Engineer: What is the target, and where does the binder sit on it?

Analyst: It is an ArsR family transcriptional regulator from Methanosalsum, possibly just one domain of it. The site is a mostly helical surface that mixes hydrophobic, polar and charged side chains. All structures and outcomes here come from computer prediction, with no assay behind them.

Engineer: The target sequence is: MNDEENKSLKHEWIQKMKSEGKIDKNPTKDHESGLKTLQNPTRRKILQVLTKTPRTLDEIKKELVIDKMQAKFHLEMLEASLFIEQTTKDNNHYYILSPRGKGYIDNAKMGK

The starting design, a 64-residue minibinder, is: MNKKLSPEEKKELEKLKKKYIKKFKKVEESELSEEALTAFFEKAETIEELMILVNYFESWYSFQ

A model of the two together, with the target as the first chain:
């Protein structure tokens, strides 16, 4: 998928999230929430892990070597700021990068 | 995250902040005022924190 198609899909996703009330209509508050979420290095590491494959809670807990409640807390924060989403496959709940999360982590790899 | 910077590191941090604030205030699709953008960048206390902001806004503006 080329950059122009990616921009269009991401733009449509952003407009959808705004229309559903999942992104604050005040852009300053939305960016504050997202940046606060990204300041924690564990949450940034979770995003990096998810670039490789979708992961369950248990897989994330194990890879980051953190307890289950810490992992759940971090995942809830990432989900609330719309960096990750959940999907279900074979009765297992997996976490995946949202368009926002994928955009951030892809840019972090390139912008260094 | 070591937030104690040498004088040389502080100079580099402030130079980079000015560079990126100038870059992002020129973006036509920005929904942020120049003042709000500057306030975000002024909160960064390390180059690592600054690069989080840069990567976030670069990704965001490439969406729009």
């Amino acid at each position: 998928m080329n950059d122009e198609e990616n921009k269009s899909l991401k733009h449509e996703w952003i407009q959808k999230m705004k229309s559903e009330g999942k992104i604050d209509k005040n852009p300053t508050k939305d960016h504050e929430s997202g940046l606060k979420t990204l300041q924690n290095p564990t949450r940034r590491k979770i995003l990096q892990v998810l670039t490789k494959t979708p992961r369950t809670l248990d897989e994330i807990k194990k890879e980051l070597v953190i307890d289950k409640m810490q992992a759940k807390f971090h995942l809830e924060m990432l989900e609330a700021s719309l960096f990750i989403e959940q999907t279900t496959k074979d009765n297992n709940h997996y976490y995946i990068l949202s368009p926002r999360g994928k955009g951030y982590i892809d840019n972090a790899k390139m912008g260094k | 995250m070591n937030k104690k910077l040498s004088p040389e590191e502080k100079k580099e941090l402030e130079k980079l902040k000015k560079k990126y604030i100038k870059k992002f205030k020129k973006v036509e699709e920005s929904e942020l005022s120049e003042e709000a953008l500057t306030a975000f960048f002024e909160k960064a206390e390390t180059i690592e924190e600054l690069m989080i902001l840069v990567n976030y806004f670069e990704s965001w503006y490439s969406f729009q």

How do they meet?

Analyst: The binder's third helix lies across target residues including His31, Leu35, Leu38, Tyr104 and Asn107. The binder's second helix contributes Phe40, and a loop contributes Glu31 and Leu32. This design is the current lead until a mutant beats it.

Engineer: Would you call I52T with F63N beneficial, detrimental or neutral?

Analyst: Strongly detrimental, by prediction. The binder's Ile52, in the third helix, packs against the target's Leu38, Gln39 and Arg44, while Phe63, in the tail, only grazes the target's Lys7. The mutant cannot be placed confidently. A smaller, more polar threonine may cover Leu38 poorly, but either mutation could be responsible.

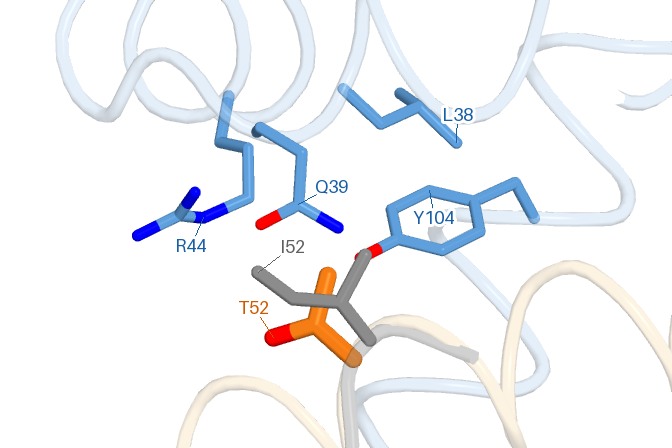
I52T laid onto the earlier design's pose near Leu38, Gln39, Arg44 and Tyr104, with the old side chain gray, the new one orange and target residues blue. These views use one predicted model apiece and draw its polar contacts as dashes; some don't hold up in repeat predictions, and the text doesn't count them.

Engineer: Which way do N55L and Y56W together shift affinity?

Analyst: Sharply downward, in the prediction. Both sit in the third helix. The binder's Asn55 hydrogen-bonds to the target's Asn107, and Tyr56 hydrogen-bonds to the target's His31 while nestling against Leu35, Leu38, Phe83 and Tyr104. No reliable pose emerges for the mutant. Tryptophan may be too bulky there, though leucine's effect is mixed in.

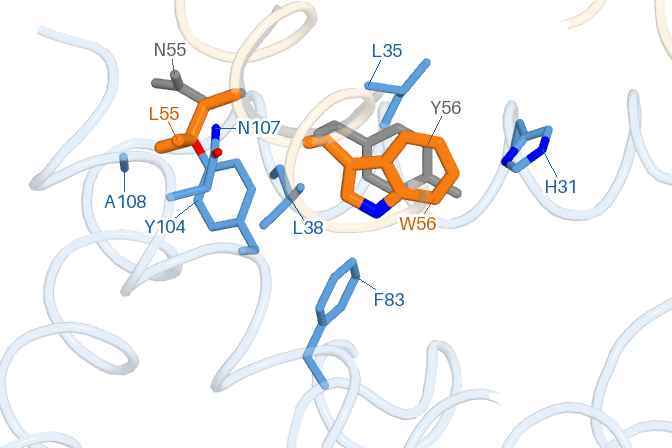
Y56W and N55L laid onto the earlier design's pose, with target residues including His31, Leu35, Tyr104 and Asn107.

Engineer: I need a binder at least as good as the current lead. Does L32I with Y56F clear that bar?

Analyst: No, it is predicted to fall short. The binder's Leu32 rests on the target's Pro27, Thr28 and His31, and isoleucine keeps its size and hydrophobicity. Phenylalanine at 56 keeps the ring but removes the hydroxyl, which plausibly costs the hydrogen bond to His31. The mutant's pose is too uncertain to confirm that.

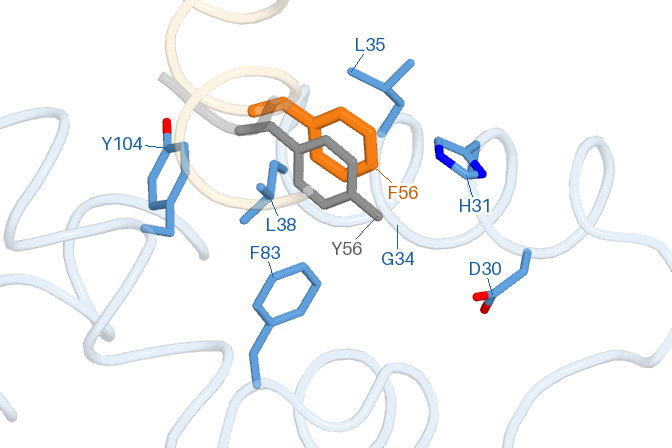
Y56F, with target residues including His31, Leu35, Leu38 and Phe83.

Engineer: How do E58K and W60Y affect recognition of the target?

Analyst: Predicted recognition suffers badly. In the third helix, the binder's Glu58 hydrogen-bonds to the target's Asn107, and Trp60 lies against the target's Ile14, His31 and Arg100. The mutant has no trustworthy placement. Tyrosine may fill tryptophan's space poorly, but the charge reversal at 58 comes with it.

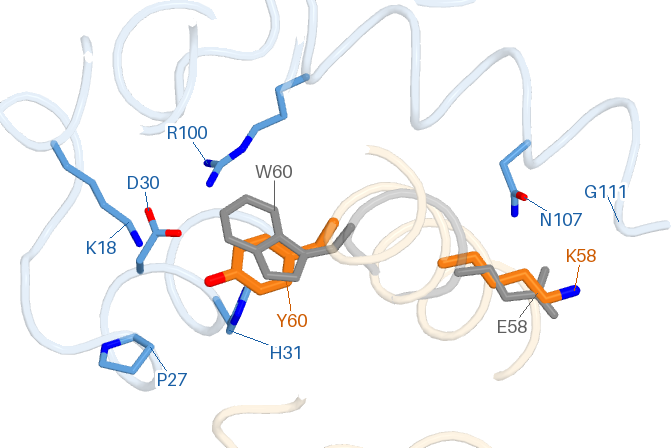
W60Y and E58K laid onto the earlier design's pose, with target residues including His31, Arg100 and Asn107.

Engineer: Is it true that N55A with F63L leaves binding unaffected?

Analyst: No, binding is expected to rise. The binder's Ala55 gives up asparagine's hydrogen bonding but packs against the target's Tyr104, Asn107 and Ala108. Where Phe63 made only glancing contact, Leu63 settles against the target's Lys10, Trp13, Ile14, Pro99 and Arg100. The binder's Tyr56 also gains a hydrogen bond to Arg100, although Glu31 loses a salt bridge to the target's Lys18. Better tail packing and helix-friendly alanine could each help. Both mutations enter the current lead.

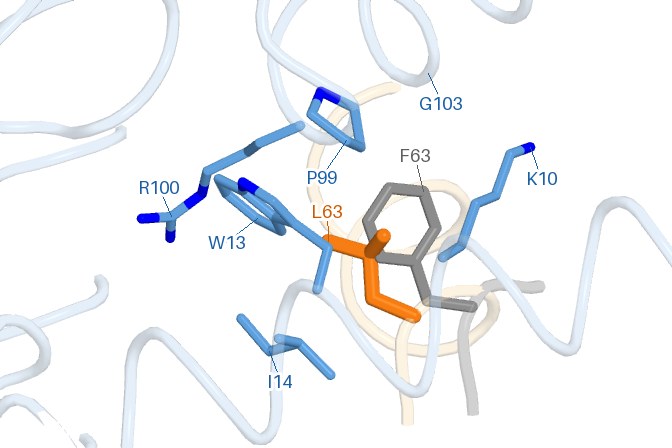
F63L, with target residues including Lys10, Trp13, Ile14, Pro99 and Arg100.

Engineer: Summarise the binding consequence of F40I.

Analyst: Greatly reduced predicted binding. From the second helix, the binder's Phe40 spreads across the target's Thr28, His31, Glu32 and Leu35. With isoleucine, no dependable pose is found. This mutation stands alone, so hydrophobicity by itself seems insufficient here; the ring's breadth and reach probably matter.

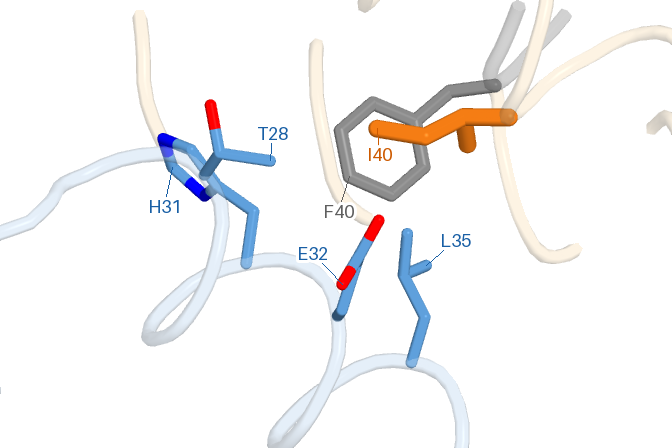
F40I beside the target's Thr28, His31, Glu32 and Leu35.

Engineer: What label fits F40I combined with I52V?

Analyst: Highly detrimental, as modelled. This mutant does yield a pose, in which the binder's Ile40 touches only the target's Glu32. Val52 keeps isoleucine's contacts with the target's Arg44 and Tyr104 and adds Leu38 and Gln39, yet that brings no rescue. F40I does comparable damage alone, so valine's own effect remains unclear.

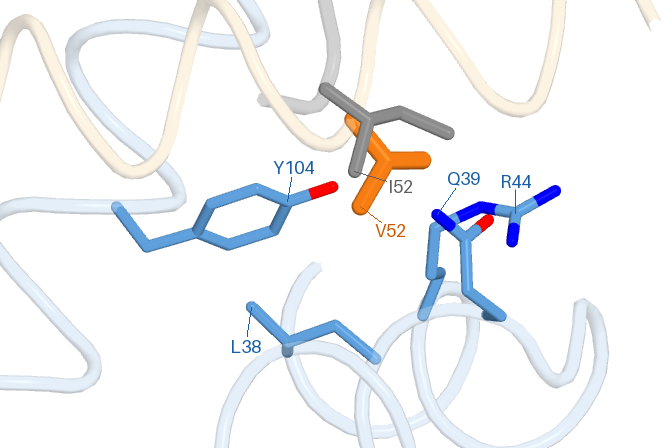
I52V beside the target's Leu38, Gln39, Arg44 and Tyr104.

Engineer: In which direction does S59G move affinity?

Analyst: Upward; predicted affinity rises. The binder's Ser59, late in the third helix, packs against the target's Gly103 and hydrogen-bonds to the backbone at Arg100 and Tyr104. Gly59 merely brushes Gly103, Tyr104 and Asn107, and the binder's Tyr56 loses its bond to Arg100. These contacts do not explain the gain, though dropping the side chain might ease a tight fit between helices. S59G joins the current lead.

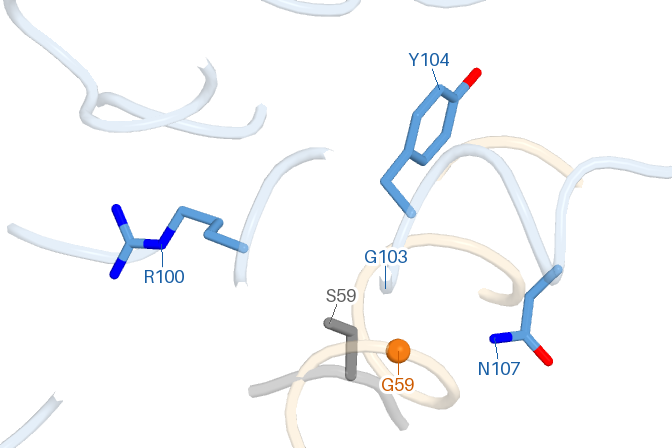
S59G beside the target's Arg100, Gly103, Tyr104 and Asn107.

Engineer: Does Y56S with Q64W at least match the current lead?

Analyst: No, the prediction puts it far below. Serine retains a hydroxyl but lacks the ring with which the binder's Tyr56 covers the target's Leu35, Leu38 and Phe83, and is probably too short to reach His31. Tryptophan adds bulk at the binder's last residue, where Gln64 just skims the target's Ile14. With no credible pose, the lost ring is only the likelier suspect.

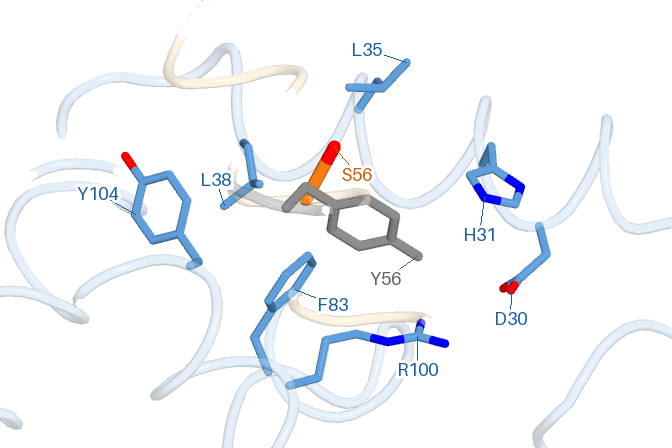
Y56S, with target residues including His31, Leu35, Leu38 and Phe83.

Engineer: What happens to recognition with Y56H and E58A?

Analyst: It suffers in the model. The binder's His56 still hydrogen-bonds to the target's His31 and touches Leu35 and Leu38, but no longer packs against His31 or Phe83. Ala58 contacts the target's Asn107, as Glu58 does. This suggests that position 56 needs tyrosine's larger ring as well as a hydrogen bond, although E58A may contribute.

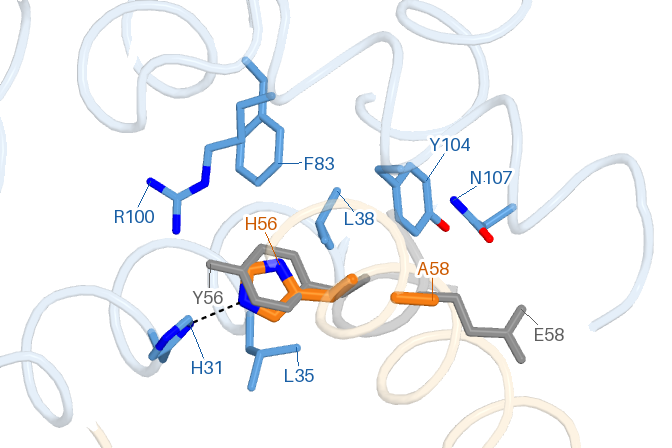
Y56H and E58A, with target residues including His31, Leu35, Leu38, Phe83 and Asn107.

Engineer: Would binding stay the same with E31V, K43E, G59V and S62H?

Analyst: No, computed binding drops steeply. In the current lead, the binder's Glu31 forms a salt bridge with the target's Lys18 and touches Pro27. Lys43 in the second helix and Ser62 in the tail only graze the target's Glu32 and Lys10, respectively. The mutant has no convincing pose. Valine cannot form that salt bridge and may crowd position 59, while Glu43 could repel the target's Glu32; these possibilities cannot be separated.

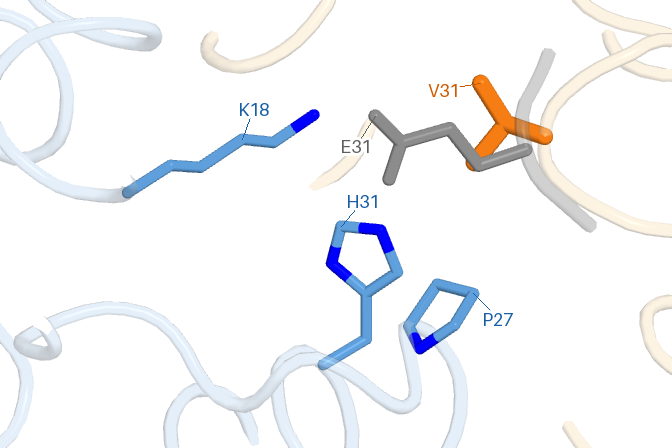
E31V laid onto the earlier design's pose near the target's Lys18, Pro27 and His31.

Engineer: Sum up the effect of K3E, L53Y, G59S and L63F together.

Analyst: Much weaker predicted binding, with no settled pose. The binder's Lys3, near its N terminus, has no steady target contact. G59S and L63F undo mutations from earlier improved designs, the latter replacing a leucine that rests on the target's Lys10 and Pro99. Tyrosine may also be too large where the third helix's Leu53 meets the target's Leu35. No single mutation can be blamed.

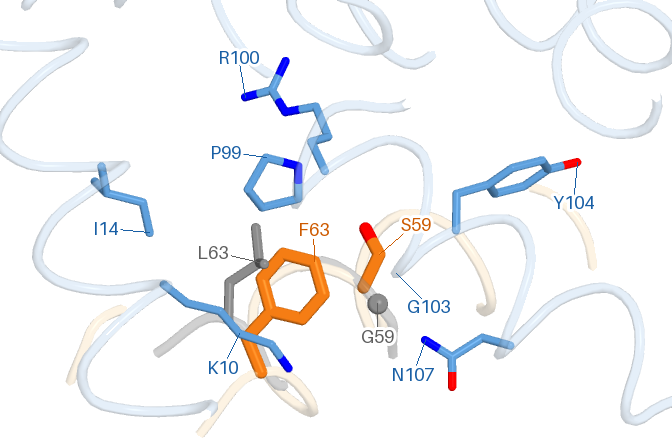
L63F and G59S, with target residues including Lys10, Pro99, Gly103 and Asn107.

Engineer: Is E58R beneficial, detrimental or neutral?

Analyst: Neutral, by prediction. The binder's Arg58 lies against the target's Asn107 just as Glu58 does, so charge seems to matter little here. That hints that W60Y was the costlier partner of E58K, albeit in an earlier design. The current lead keeps Glu58.

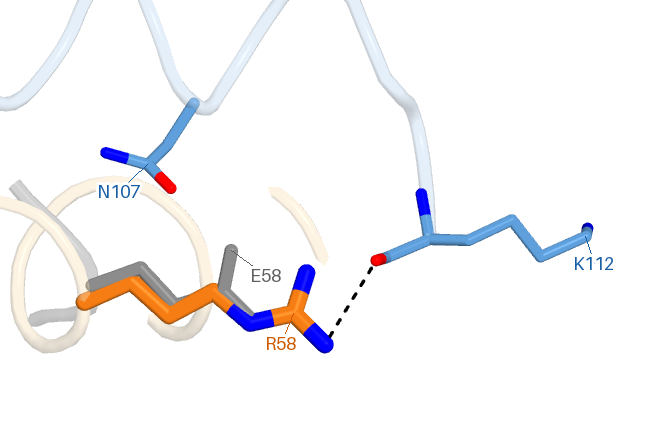
E58R near the target's Asn107 and Lys112.

Engineer: Where does affinity go with K4D, L32I, F41I and Q64N?

Analyst: Up, according to the model. The binder's Asn64 trades glutamine's faint touch on the target's Ile14 for a hydrogen bond to Asn107 and packing against Met110. Nearby, the binder's Ser62 gains a hydrogen bond to the target's Lys10. Ile32 keeps leucine's contacts with the target's Pro27, Thr28 and His31. Binder positions 4, near the N terminus, and 41, in the second helix, make no steady contact before or after. A better anchored tail is a plausible explanation, but no mutation is isolated. All four pass into the current lead.

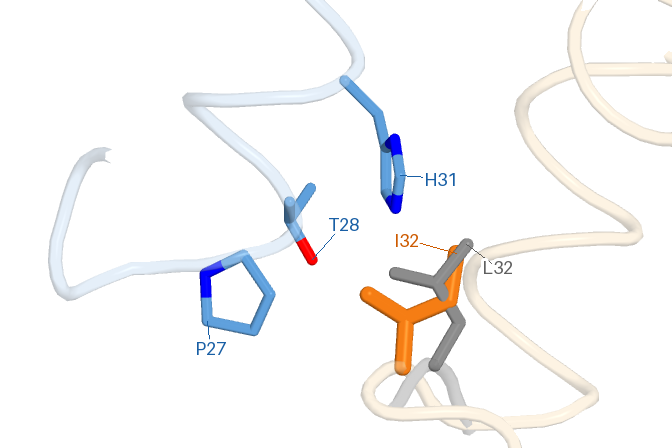
L32I beside the target's Pro27, Thr28 and His31.

Engineer: Is a mutant with E31K, I52V, E58K and N64Q as good as the current lead?

Analyst: No, it is predicted to fall well short. The binder's Glu31 now hydrogen-bonds to the target's His31; Lys31 loses that bond and brings positive charge close to the target's Lys18. Gln64 gives up Asn107 and Met110, only brushing Ile14. Val52 still meets the target's Leu38 and Arg44 and adds Gln39, and Lys58 still meets Asn107. Charge repulsion and a looser tail are therefore the likelier causes.

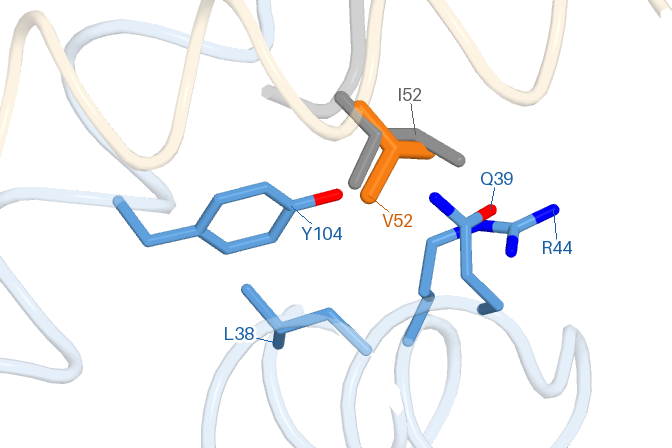
I52V beside the target's Leu38, Gln39, Arg44 and Tyr104.

Engineer: What does S62Q do to recognition?

Analyst: Predicted recognition looks essentially the same. The binder's Ser62 hydrogen-bonds to the target's Lys10, whereas the longer Gln62 reaches the backbone of the target's Asn6 and Lys7. The binder's Gly59 also loses a backbone bond to Lys10. The gains and losses seem to balance, and the current lead keeps serine.

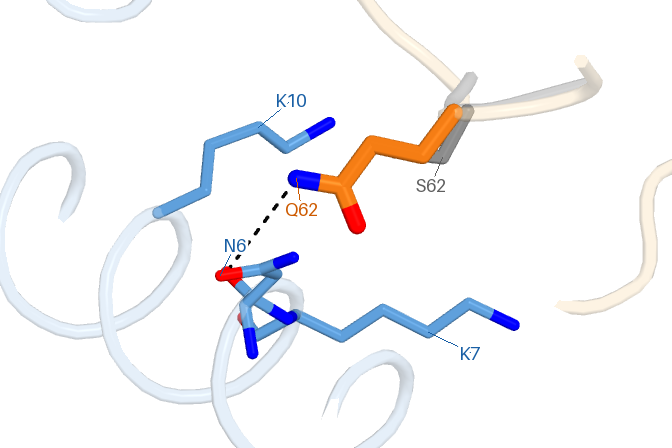
S62Q beside the target's Asn6, Lys7 and Lys10.

Engineer: Do E31V and A55N leave binding unaffected?

Analyst: No, a large drop is predicted. The binder's Val31 only skims the target's Pro27 and His31, losing glutamate's hydrogen bond. Asn55 touches the target's Tyr104, Asn107 and Ala108 as alanine does, without recovering the starting design's hydrogen bonding. The binder's Ile32 also slips off Thr28, and Ser62 loses its bond to Lys10. A weakened loop may be responsible, but A55N could share the blame.

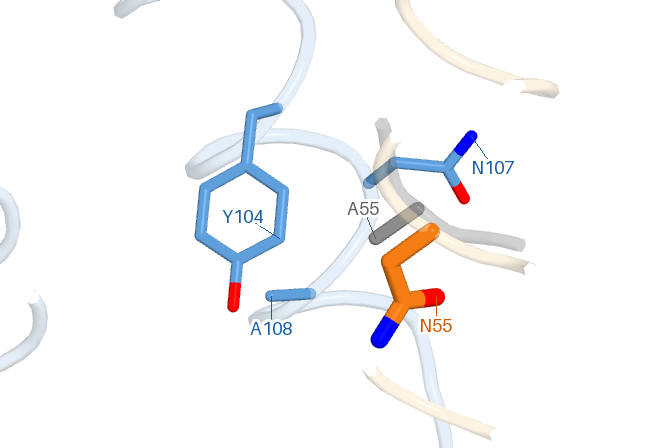
A55N beside the target's Tyr104, Asn107 and Ala108.

Engineer: Which design is best overall?

Analyst: The one carrying K4D, L32I, F41I, N55A, S59G, F63L and Q64N. It is predicted to bind far better than the start, with a confidently modelled interface.

Its sequence is: MNKDLSPEEKKELEKLKKKYIKKFKKVEESEISEEALTAFIEKAETIEELMILVAYFEGWYSLN

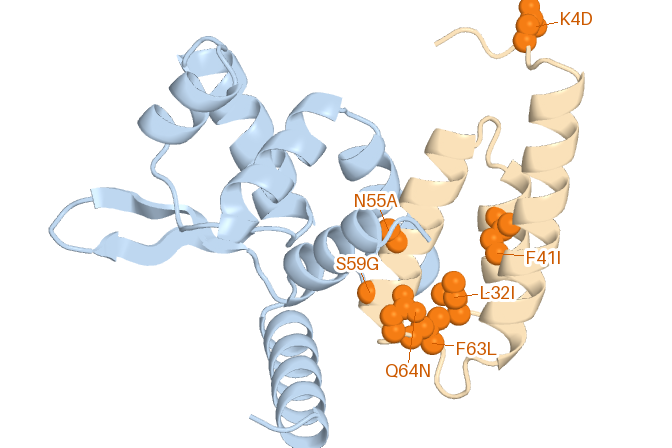
The whole final complex, with the target pale blue, the binder pale orange and side chains that differ from the start as orange spheres.

Engineer: So what does this target want from a binder?

Analyst: The predictions favor an aromatic core around the target's His31 and Leu35, built from the binder's Phe40, Tyr56, Phe57 and Trp60. The clearest evidence is for Phe40. Every mutant replacing Tyr56 also fares worse, though always alongside another mutation, suggesting that both ring and hydroxyl count. Aliphatic residues at binder positions 32, 52 and 53 flank this core, and Glu48 pairs with the target's Arg44.

Small residues are favored facing the target's Gly103 to Ala108: glycine at binder position 59 and, less certainly, alanine at 55. The best design also has Glu31 bonding to the target's His31 and Asn64 to Asn107. Leu63 arrives with an improvement but is not among the final contacts. Binder position 58 tolerates arginine, and 62 glutamine.

The predictions argue against shrinking the core aromatics and, more tentatively, against putting threonine at 52, bulk at 53 or 59, or valine or lysine at 31.